Shaping a nanobody against a universal stress protein

How does a binder grip a surface where oily side chains sit among polar and charged ones? Our target, a universal stress protein, poses this problem at a site made of helices, a strand and loops. Covering nonpolar surface releases ordered water, but burying a polar group without a partner costs energy.

The target sequence: MSYQNILVGVDGSKQADMAFEKAVDTAKTNDAKLYLLSIINGERYPSTGPGGYGFVSHSIYDSAIETMQKKLADYKKKAEAAGIKDVETDVKVGNAKVELAERYPKENDIDLIIIGATGLNVVGRLLVGSTAAYTIREAPCDVTVVKTNLKNQKLDIKETTYPEM

The starting nanobody: QWQLVESGGGLVQAGGSLRLSCTASGFNSDIYFEGWYRQTAGNEREWVAFIFEFGLEVYADSVKGRFTISRDNAKNTVYLQMNSLKPEDTAVYYCAAPGRDLDDPSGEPYFYWGQGTPVTVSS

A model of the two together, with the target as the first chain:
Amino acid sequence: MSYQNILVGVDGSKQADMAFEKAVDTAKTNDAKLYLLSIINGERYPSTGPGGYGFVSHSIYDSAIETMQKKLADYKKKAEAAGIKDVETDVKVGNAKVELAERYPKENDIDLIIIGATGLNVVGRLLVGSTAAYTIREAPCDVTVVKTNLKNQKLDIKETTYPEM
Amino acid sequence: QWQLVESGGGLVQAGGSLRLSCTASGFNSDIYFEGWYRQTAGNEREWVAFIFEFGLEVYADSVKGRFTISRDNAKNTVYLQMNSLKPEDTAVYYCAAPGRDLDDPSGEPYFYWGQGTPVTVSS
């Protein structure tokens, strides 16, 4: 088995962090390039209508992109410190399901997507998230859904804590 | 039908704290993120803080380190904790929730606005 281009979605949740750790380990085993992708749900085309994209929401997206880029730089450093030779980071504004499952994998020839069971699109639920379900169904490549850490221990996710948004 | 209701504003001395609340009801929308704008007399509204999916928080430079945004999904409520308040924080604070209508997902994004809650910080 030899994956060359491994993608993991990163959103700062504990589930996504477990997925990241698994992705680093998998990339080491395969000597693969690791892609770290964060997606901010939103609308990418500008709107000229009242209250649309131009109503200061542009600067909010710019601030969110900058913040996520800084967080991804930290993840990149962790991956490089763990021995990954080739790490690429990206932040997209768009539909999280479509970007993760379809657009980004096709654009970058991703042959493995690693995602958390929840954490990319969760509203207070302990179920497999809608993004994970969509990715399993629509991805053009293999998908690993991460439910445990590298020692096969489950994450203790509290139902009433802040949802990962 | 659907609305955002702000509360928690008032008069406070400089250096003090206030906690604003924004409760959403009746929404049939896919909300991208939620947060706060503020407006001083005679000026345009400026964004203050927003919380995105997955807990990503963004703050305007003027409030970083002093304000904290959070969300309680069980109560469908977003909070703005405002510490170390300054006279220049005096404004009407508006809750906002940009999103997309679930009944028209191809339509343009829009903002939902609250009525505003006034905050006065005295020196």

Every structure and binding outcome here is computed, and none is measured. Residues are numbered sequentially along each chain, with no antibody scheme. Mutations are always in the nanobody, and each round is compared with the template, the best design so far.

At the start, the nanobody's F50, F52, L56 and V58, all in its second binding loop, CDR2, lie along the target helix from I60 to M68. Framework Y37 touches target V56 and I60, while framework W47 hydrogen bonds to target S59.

What happens with F50Y+F52V+E53I+E57Y, all in CDR2? F50 rests on target I60, and F52 on target I40, I60 and A64. E53 grazes target N41 and L120, and E57 grazes target T67.

Prediction: The set is predicted to impair binding severely, so the template stays. No reliable pose emerges. Shrinking F52 may remove useful nonpolar contact, but the four mutations cannot be judged separately.

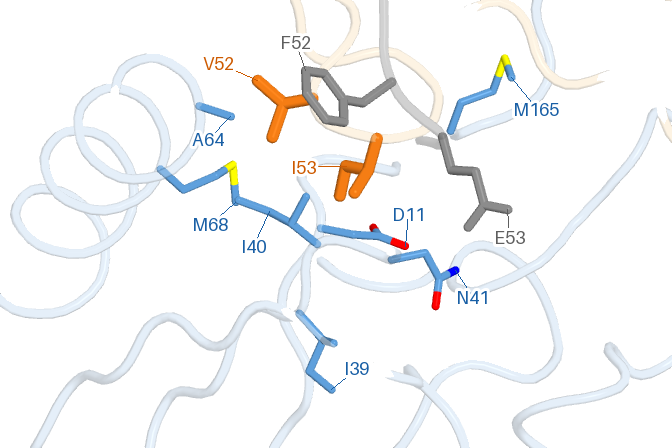
E53I and F52V are overlaid on the earlier pose near target I40, N41 and A64, with old side chains gray, new ones orange and target residues blue. These views use one predicted model apiece and draw its polar contacts as dashes; the description keeps to bonds found in a majority of the models.

What about Y32S+G55Y+Y59R+F111L? Y32 in CDR1 brushes target N41, while G55 and Y59 in CDR2 brush target M165 and S63, respectively. F111 in CDR3 lies against target F55 and S57.

Prediction: Binding is predicted to stay about the same, and the template is kept. S32 hydrogen bonds to target Y45, Y55 meets target D11 and L120, and L111 meets target F55 and V56. R59 finds no lasting partner, and the pose shifts, taking the nanobody's Y37 off target I60. Gains and losses may cancel.

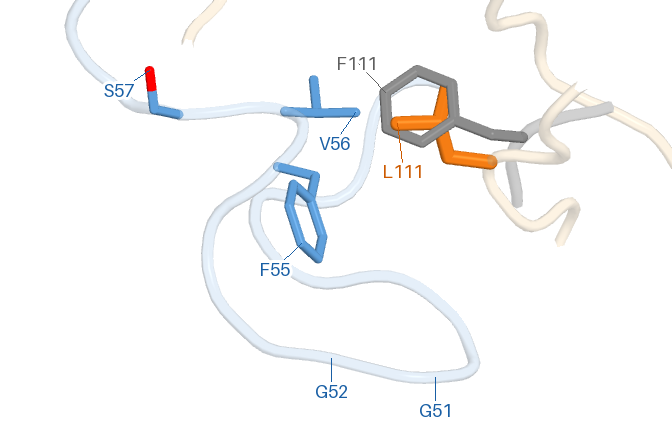
F111L is shown beside target F55, V56 and S57.

Does Y110P matter, when this CDR3 tyrosine has no steady contact with the target?

Prediction: It is predicted to impair binding and is dropped. Proline makes no lasting contact either, but the pose moves. The nanobody's F33 reaches target V56, and its Y37 trades target I60 for a hydrogen bond to the backbone of target F55. These contacts do not explain the loss; proline's rigid backbone may distort the loop.

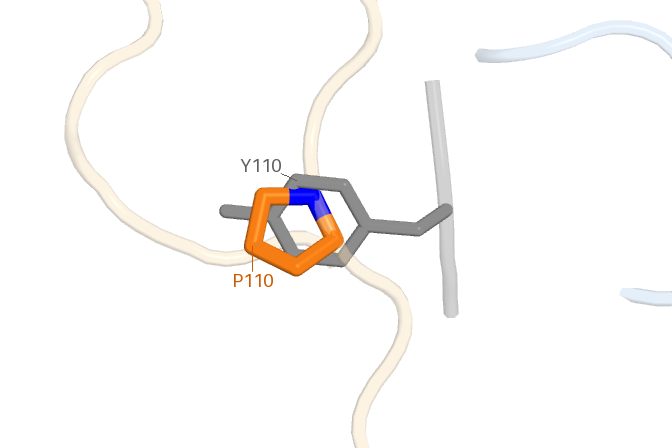
Y110P is shown with the old binder laid onto the new pose and no target residue near enough to draw.

How does F50E+F54W+L56N+P109V fare? In CDR2, F50 covers target I60, F54 meets target D11 and L120, and L56 spans target A64, T67 and M68. P109 in CDR3 just reaches target E43.

Prediction: These mutations are predicted to impair binding greatly, and none is retained. The nanobody cannot be placed with confidence. A charge beside target I60 and an amide in place of leucine could both spoil nonpolar packing, though neither is tested alone.

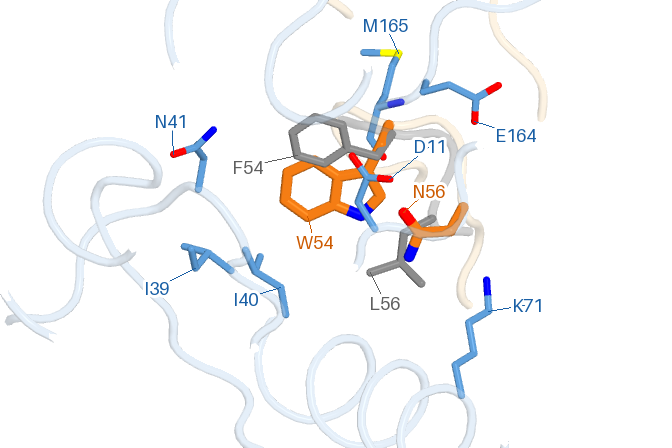
F54W and L56N are overlaid on the earlier pose near target D11, I40 and K71.

What would you expect from F54I+L56H+V58Y+R100K? F54 and L56 have the contacts just described, V58 sits on target S63 and A64, and R100 in CDR3 skims target E43.

Prediction: The combination is predicted to impair binding sharply, leaving the template in place. There is no dependable pose to inspect. Rings at 56 and 58 might crowd the target helix, but the cause is not isolated.

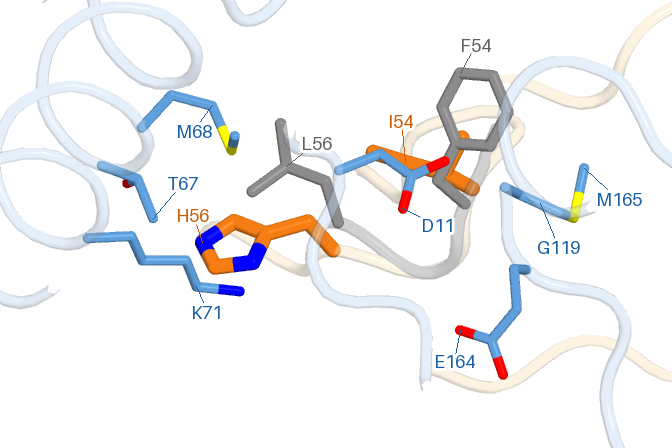
F54I and L56H are overlaid on the earlier pose near target D11, T67, M68 and K71.

What does F54Y do alone, adding a hydroxyl to the ring that touches target D11 and L120?

Prediction: Little change in binding is expected, and the template stands. Y54 keeps target D11 but loses L120. In a shifted pose, the nanobody's F33 gains target V56, its P98 and P109 gain target Y45, and its Y37 leaves target I60. New contacts need not add up to an advantage.

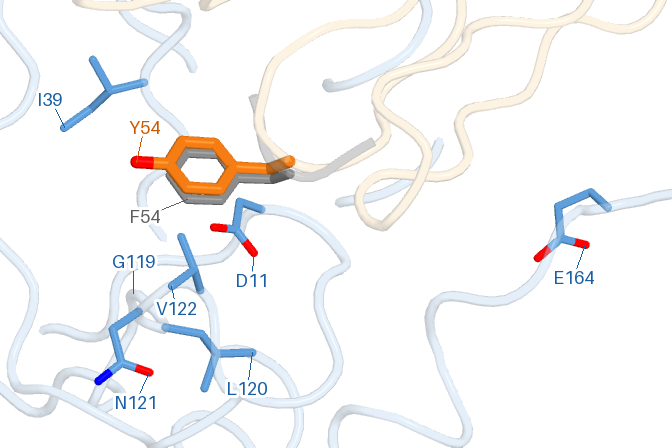
F54Y is shown near target D11, I39 and L120.

And E53M, which removes the charge from a CDR2 residue lightly touching target N41 and L120?

Prediction: Methionine is predicted to impair binding, so glutamate stays. No trustworthy pose results. The old contacts seem too faint to explain this, although an acidic group may suit the polar surroundings of target N41.

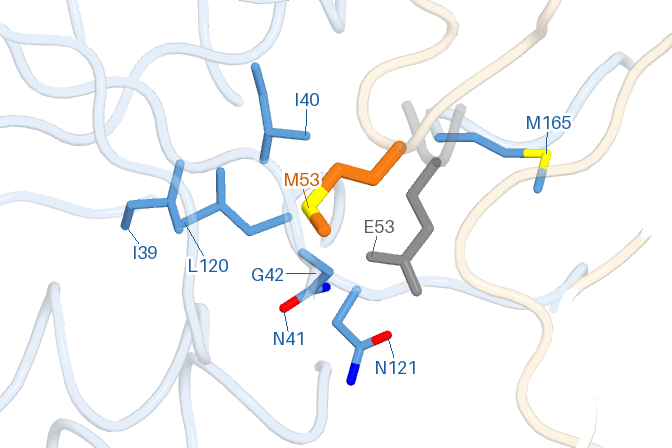
E53M is overlaid on the earlier pose near target N41 and L120.

What follows from F54L, which replaces the ring against target D11 and L120 with a branched chain?

Prediction: Modelled binding is essentially unchanged, as is the template. L54 retains only target D11. The pose shifts, and the nanobody's Y37 leaves target I60 to hydrogen bond with the backbone of target F55. An aromatic ring appears dispensable at 54.

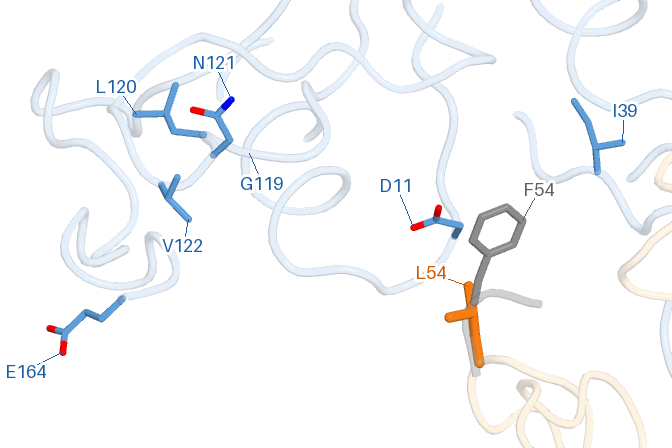
F54L is shown near target D11, G119 and L120.

Where does Y32I+F50L+V58I+P98F lead? Y32 grazes target N41, F50 lies on target I60, and V58 on target S63 and A64. P98 in CDR3 has no regular partner.

Prediction: Together they are predicted to improve binding, and this design becomes the template. I32 brushes target N41 and Y61, L50 keeps target I60, I58 adds target I60 to valine's contacts, and F98 lies against target Y53 and V56. As the pose shifts, the nanobody's F33 meets target V56, while its Y37 leaves target I60 to rest on target F55 and hydrogen bond to its backbone. Fuller coverage of nonpolar surface is a plausible reason, but the credit belongs to the set.

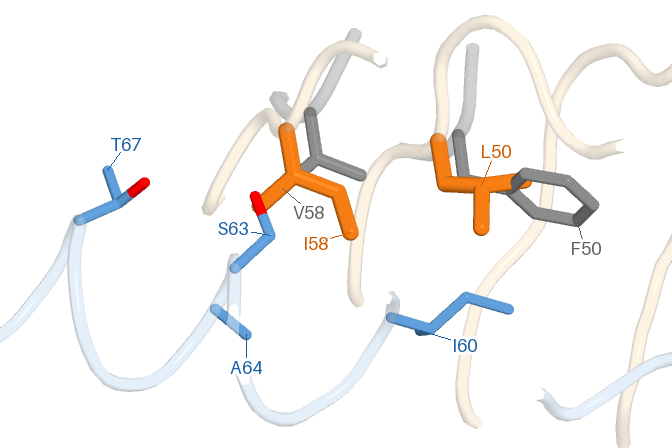
V58I and F50L are shown against target I60, S63, A64 and T67.

In this template, E53 touches target N41 and hydrogen bonds to it. What comes of shortening it with E53D?

Prediction: Binding is predicted to hold level, and the mutation is not adopted. D53 keeps the hydrogen bond, and the nanobody's R100 gains a salt bridge with target E43. Alongside the methionine result on the earlier template, this suggests that the acidic group matters more than chain length.

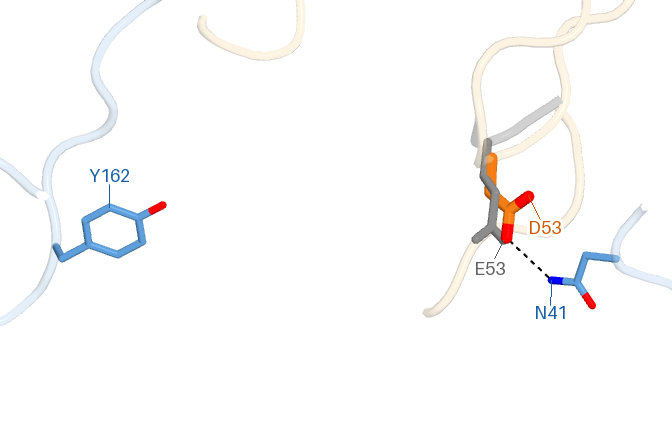
E53D is shown with target N41 and Y162.

Y110 in CDR3 now leans on target G51. How does the design respond to Y110L?

Prediction: Computed binding scarcely moves, and the template remains. L110 has no stable contact, and the pose shifts. The nanobody's F54 loses target D11, and its F98 and E108 both lose target Y53. The contacts do not explain why this costs so little.

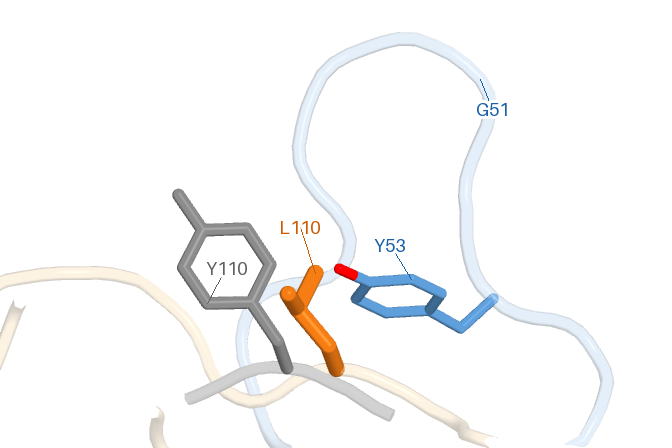
Y110L is shown with target G51 and Y53.

What about I58Y, at the CDR2 position covering target I60, S63 and A64?

Prediction: This single mutation is predicted to impair binding severely, so isoleucine stays. No convincing pose is found. Tyrosine is probably too long for a spot that accommodates valine and isoleucine, and it may also have contributed to the loss in the earlier round containing V58Y.

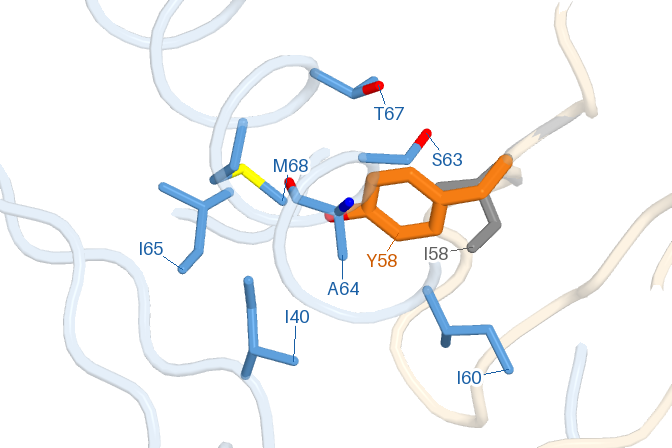
I58Y is overlaid on the earlier pose near target I60, S63, A64 and T67.

P109 in CDR3 rests against target Y53 and hydrogen bonds to it through the backbone. What does P109L bring?

Prediction: Binding is expected to remain much the same, and proline is kept. L109 makes no persistent contact, the nanobody's E108 loses its hydrogen bond to target Y53, and its Y110 and F111 lose their links to target G51. This edge of the interface may contribute less than its contacts suggest.

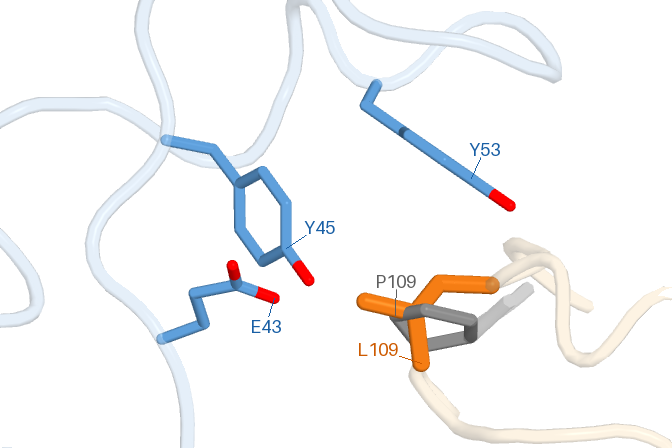
P109L is shown with target E43, Y45 and Y53.

What if Y59G removes a CDR2 side chain at a position that only skims target S63?

Prediction: No appreciable change in binding is predicted, and the template carries on. G59 still skims target S63, so the ring probably adds little to the interface.

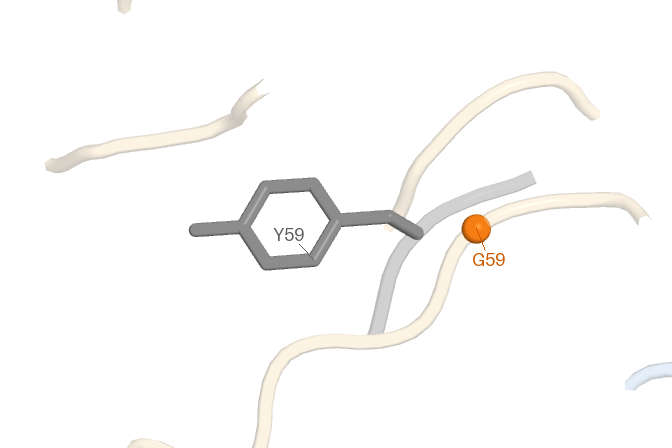
Y59G is shown with no target residue close enough to draw.

How would you judge E34H+L50K+F52I+P109I? E34 in CDR1 has no steady partner, L50 touches target I60, F52 covers target I40, I60, Y61 and A64, and P109 engages target Y53.

Prediction: The four are predicted to impair binding heavily and are discarded. They yield no reliable pose. Lysine's charge beside target I60 and the loss of the F52 ring are both reasonable suspects, though this round cannot separate them.

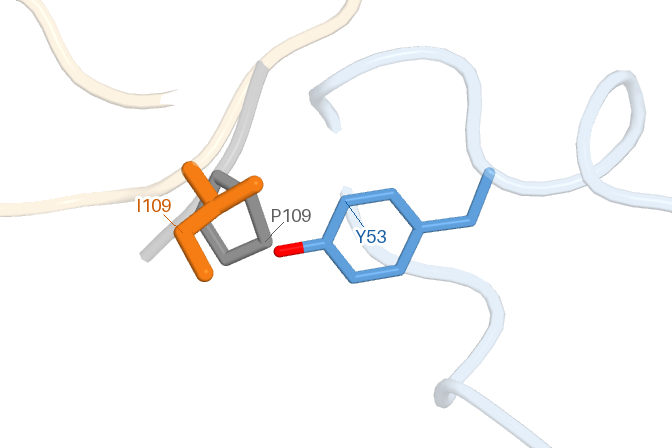
P109I is overlaid on the earlier pose beside target Y53.

And F33H+L50K+I58T+Y110F? F33 in CDR1 lies on target V56 and I60, L50 on target I60, I58 on target I60, S63 and A64, and Y110 on target G51.

Prediction: This set is also predicted to impair binding greatly, and the template is unchanged. Its placement is too uncertain for contacts to be read. Three nonpolar neighbors of target I60 turn polar or charged at once, which likely makes burying them costly.

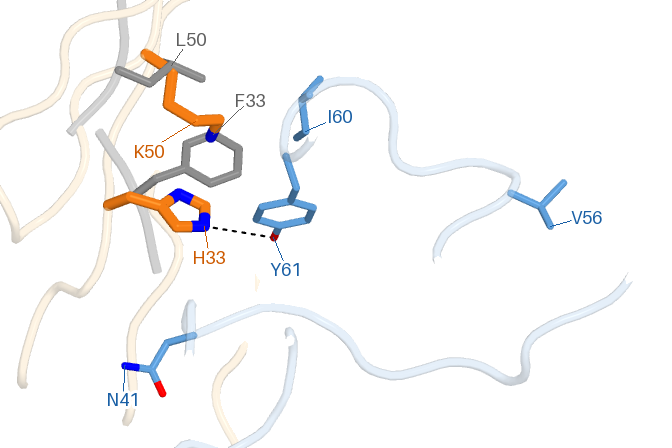
F33H and L50K are shown with target N41, V56, I60 and Y61.

F54 now contacts target D11 and I40. What does F54Y do in this setting?

Prediction: Predicted binding again stays about level, and the template holds. Y54 lies against target I40 and N41 and hydrogen bonds to the latter's backbone. The pose shifts, separating the nanobody's L56 from target K71, and its Y110 and F111 from target G51. The new bond may simply offset what is lost.

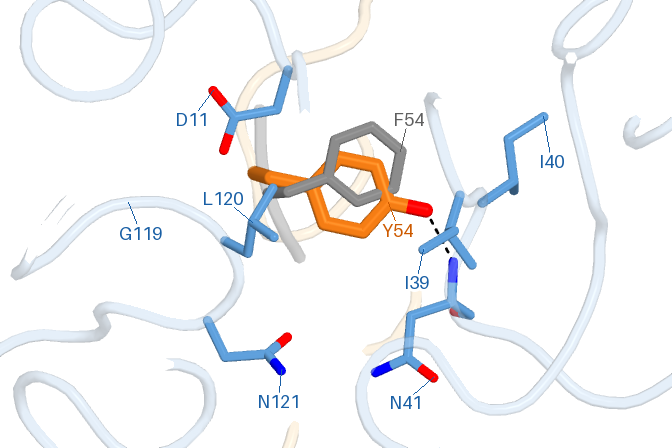
F54Y is shown near target D11, I40 and N41.

What about F54M, which exchanges that ring on target D11 and I40 for a flexible, sulfur-containing chain?

Prediction: Methionine is predicted to improve binding and enters the template. M54 only brushes target D11, I39, N41, M68 and M165, while the nanobody's L56 gains target I40. Those faint contacts hardly explain the gain. Perhaps an unbranched chain lets CDR2 settle in a way that phenylalanine, tyrosine and leucine do not, although leucine was tried on the earlier template.

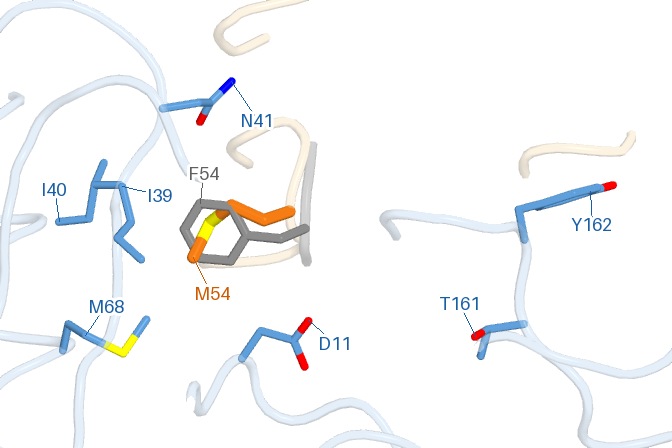
F54M is shown among target D11, I39, I40, N41 and M68.

The best design overall carries Y32I+F50L+F54M+V58I+P98F. It is predicted to bind far better than the start, with moderate confidence in the modelled interface.

Its sequence: QWQLVESGGGLVQAGGSLRLSCTASGFNSDIIFEGWYRQTAGNEREWVALIFEMGLEIYADSVKGRFTISRDNAKNTVYLQMNSLKPEDTAVYYCAAFGRDLDDPSGEPYFYWGQGTPVTVSS

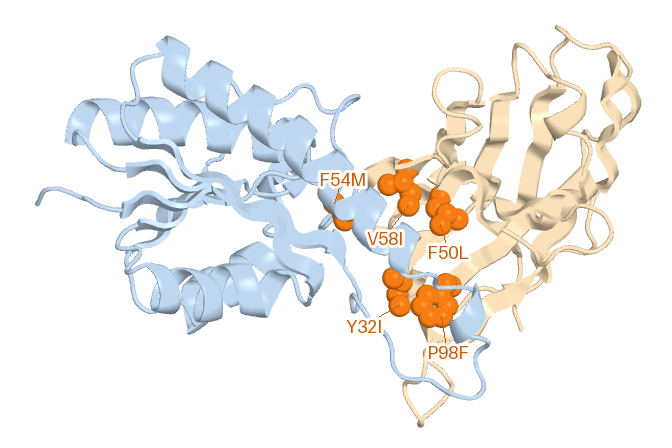
The whole final complex is shown with the target pale blue, the nanobody pale orange and the side chains that differ from the start as orange spheres.

So what does this target want from a binder? The predictions favor a nonpolar collar around target I60, supplied by the nanobody's F33, W47, L50, F52 and I58, with L56 continuing along the helix. They also favor aromatic cover for target Y53, F55 and V56, from the nanobody's Y37, F98, F111 and W113. Hydrogen bonds from framework Y37 and W47 accompany this packing. Most of these roles are read from the modelled contacts and are not tested singly.

On the nanobody, the predictions favor an acidic residue at 53, flexible methionine at 54 and a compact aliphatic side chain at 58, with some freedom at 59, 109 and 110. They argue against tyrosine at 58, methionine at 53 and proline at 110. On the weaker evidence of combined mutations, they also argue against shrinking F52, putting a charge at 50 or making the other nonpolar contacts with the helix polar.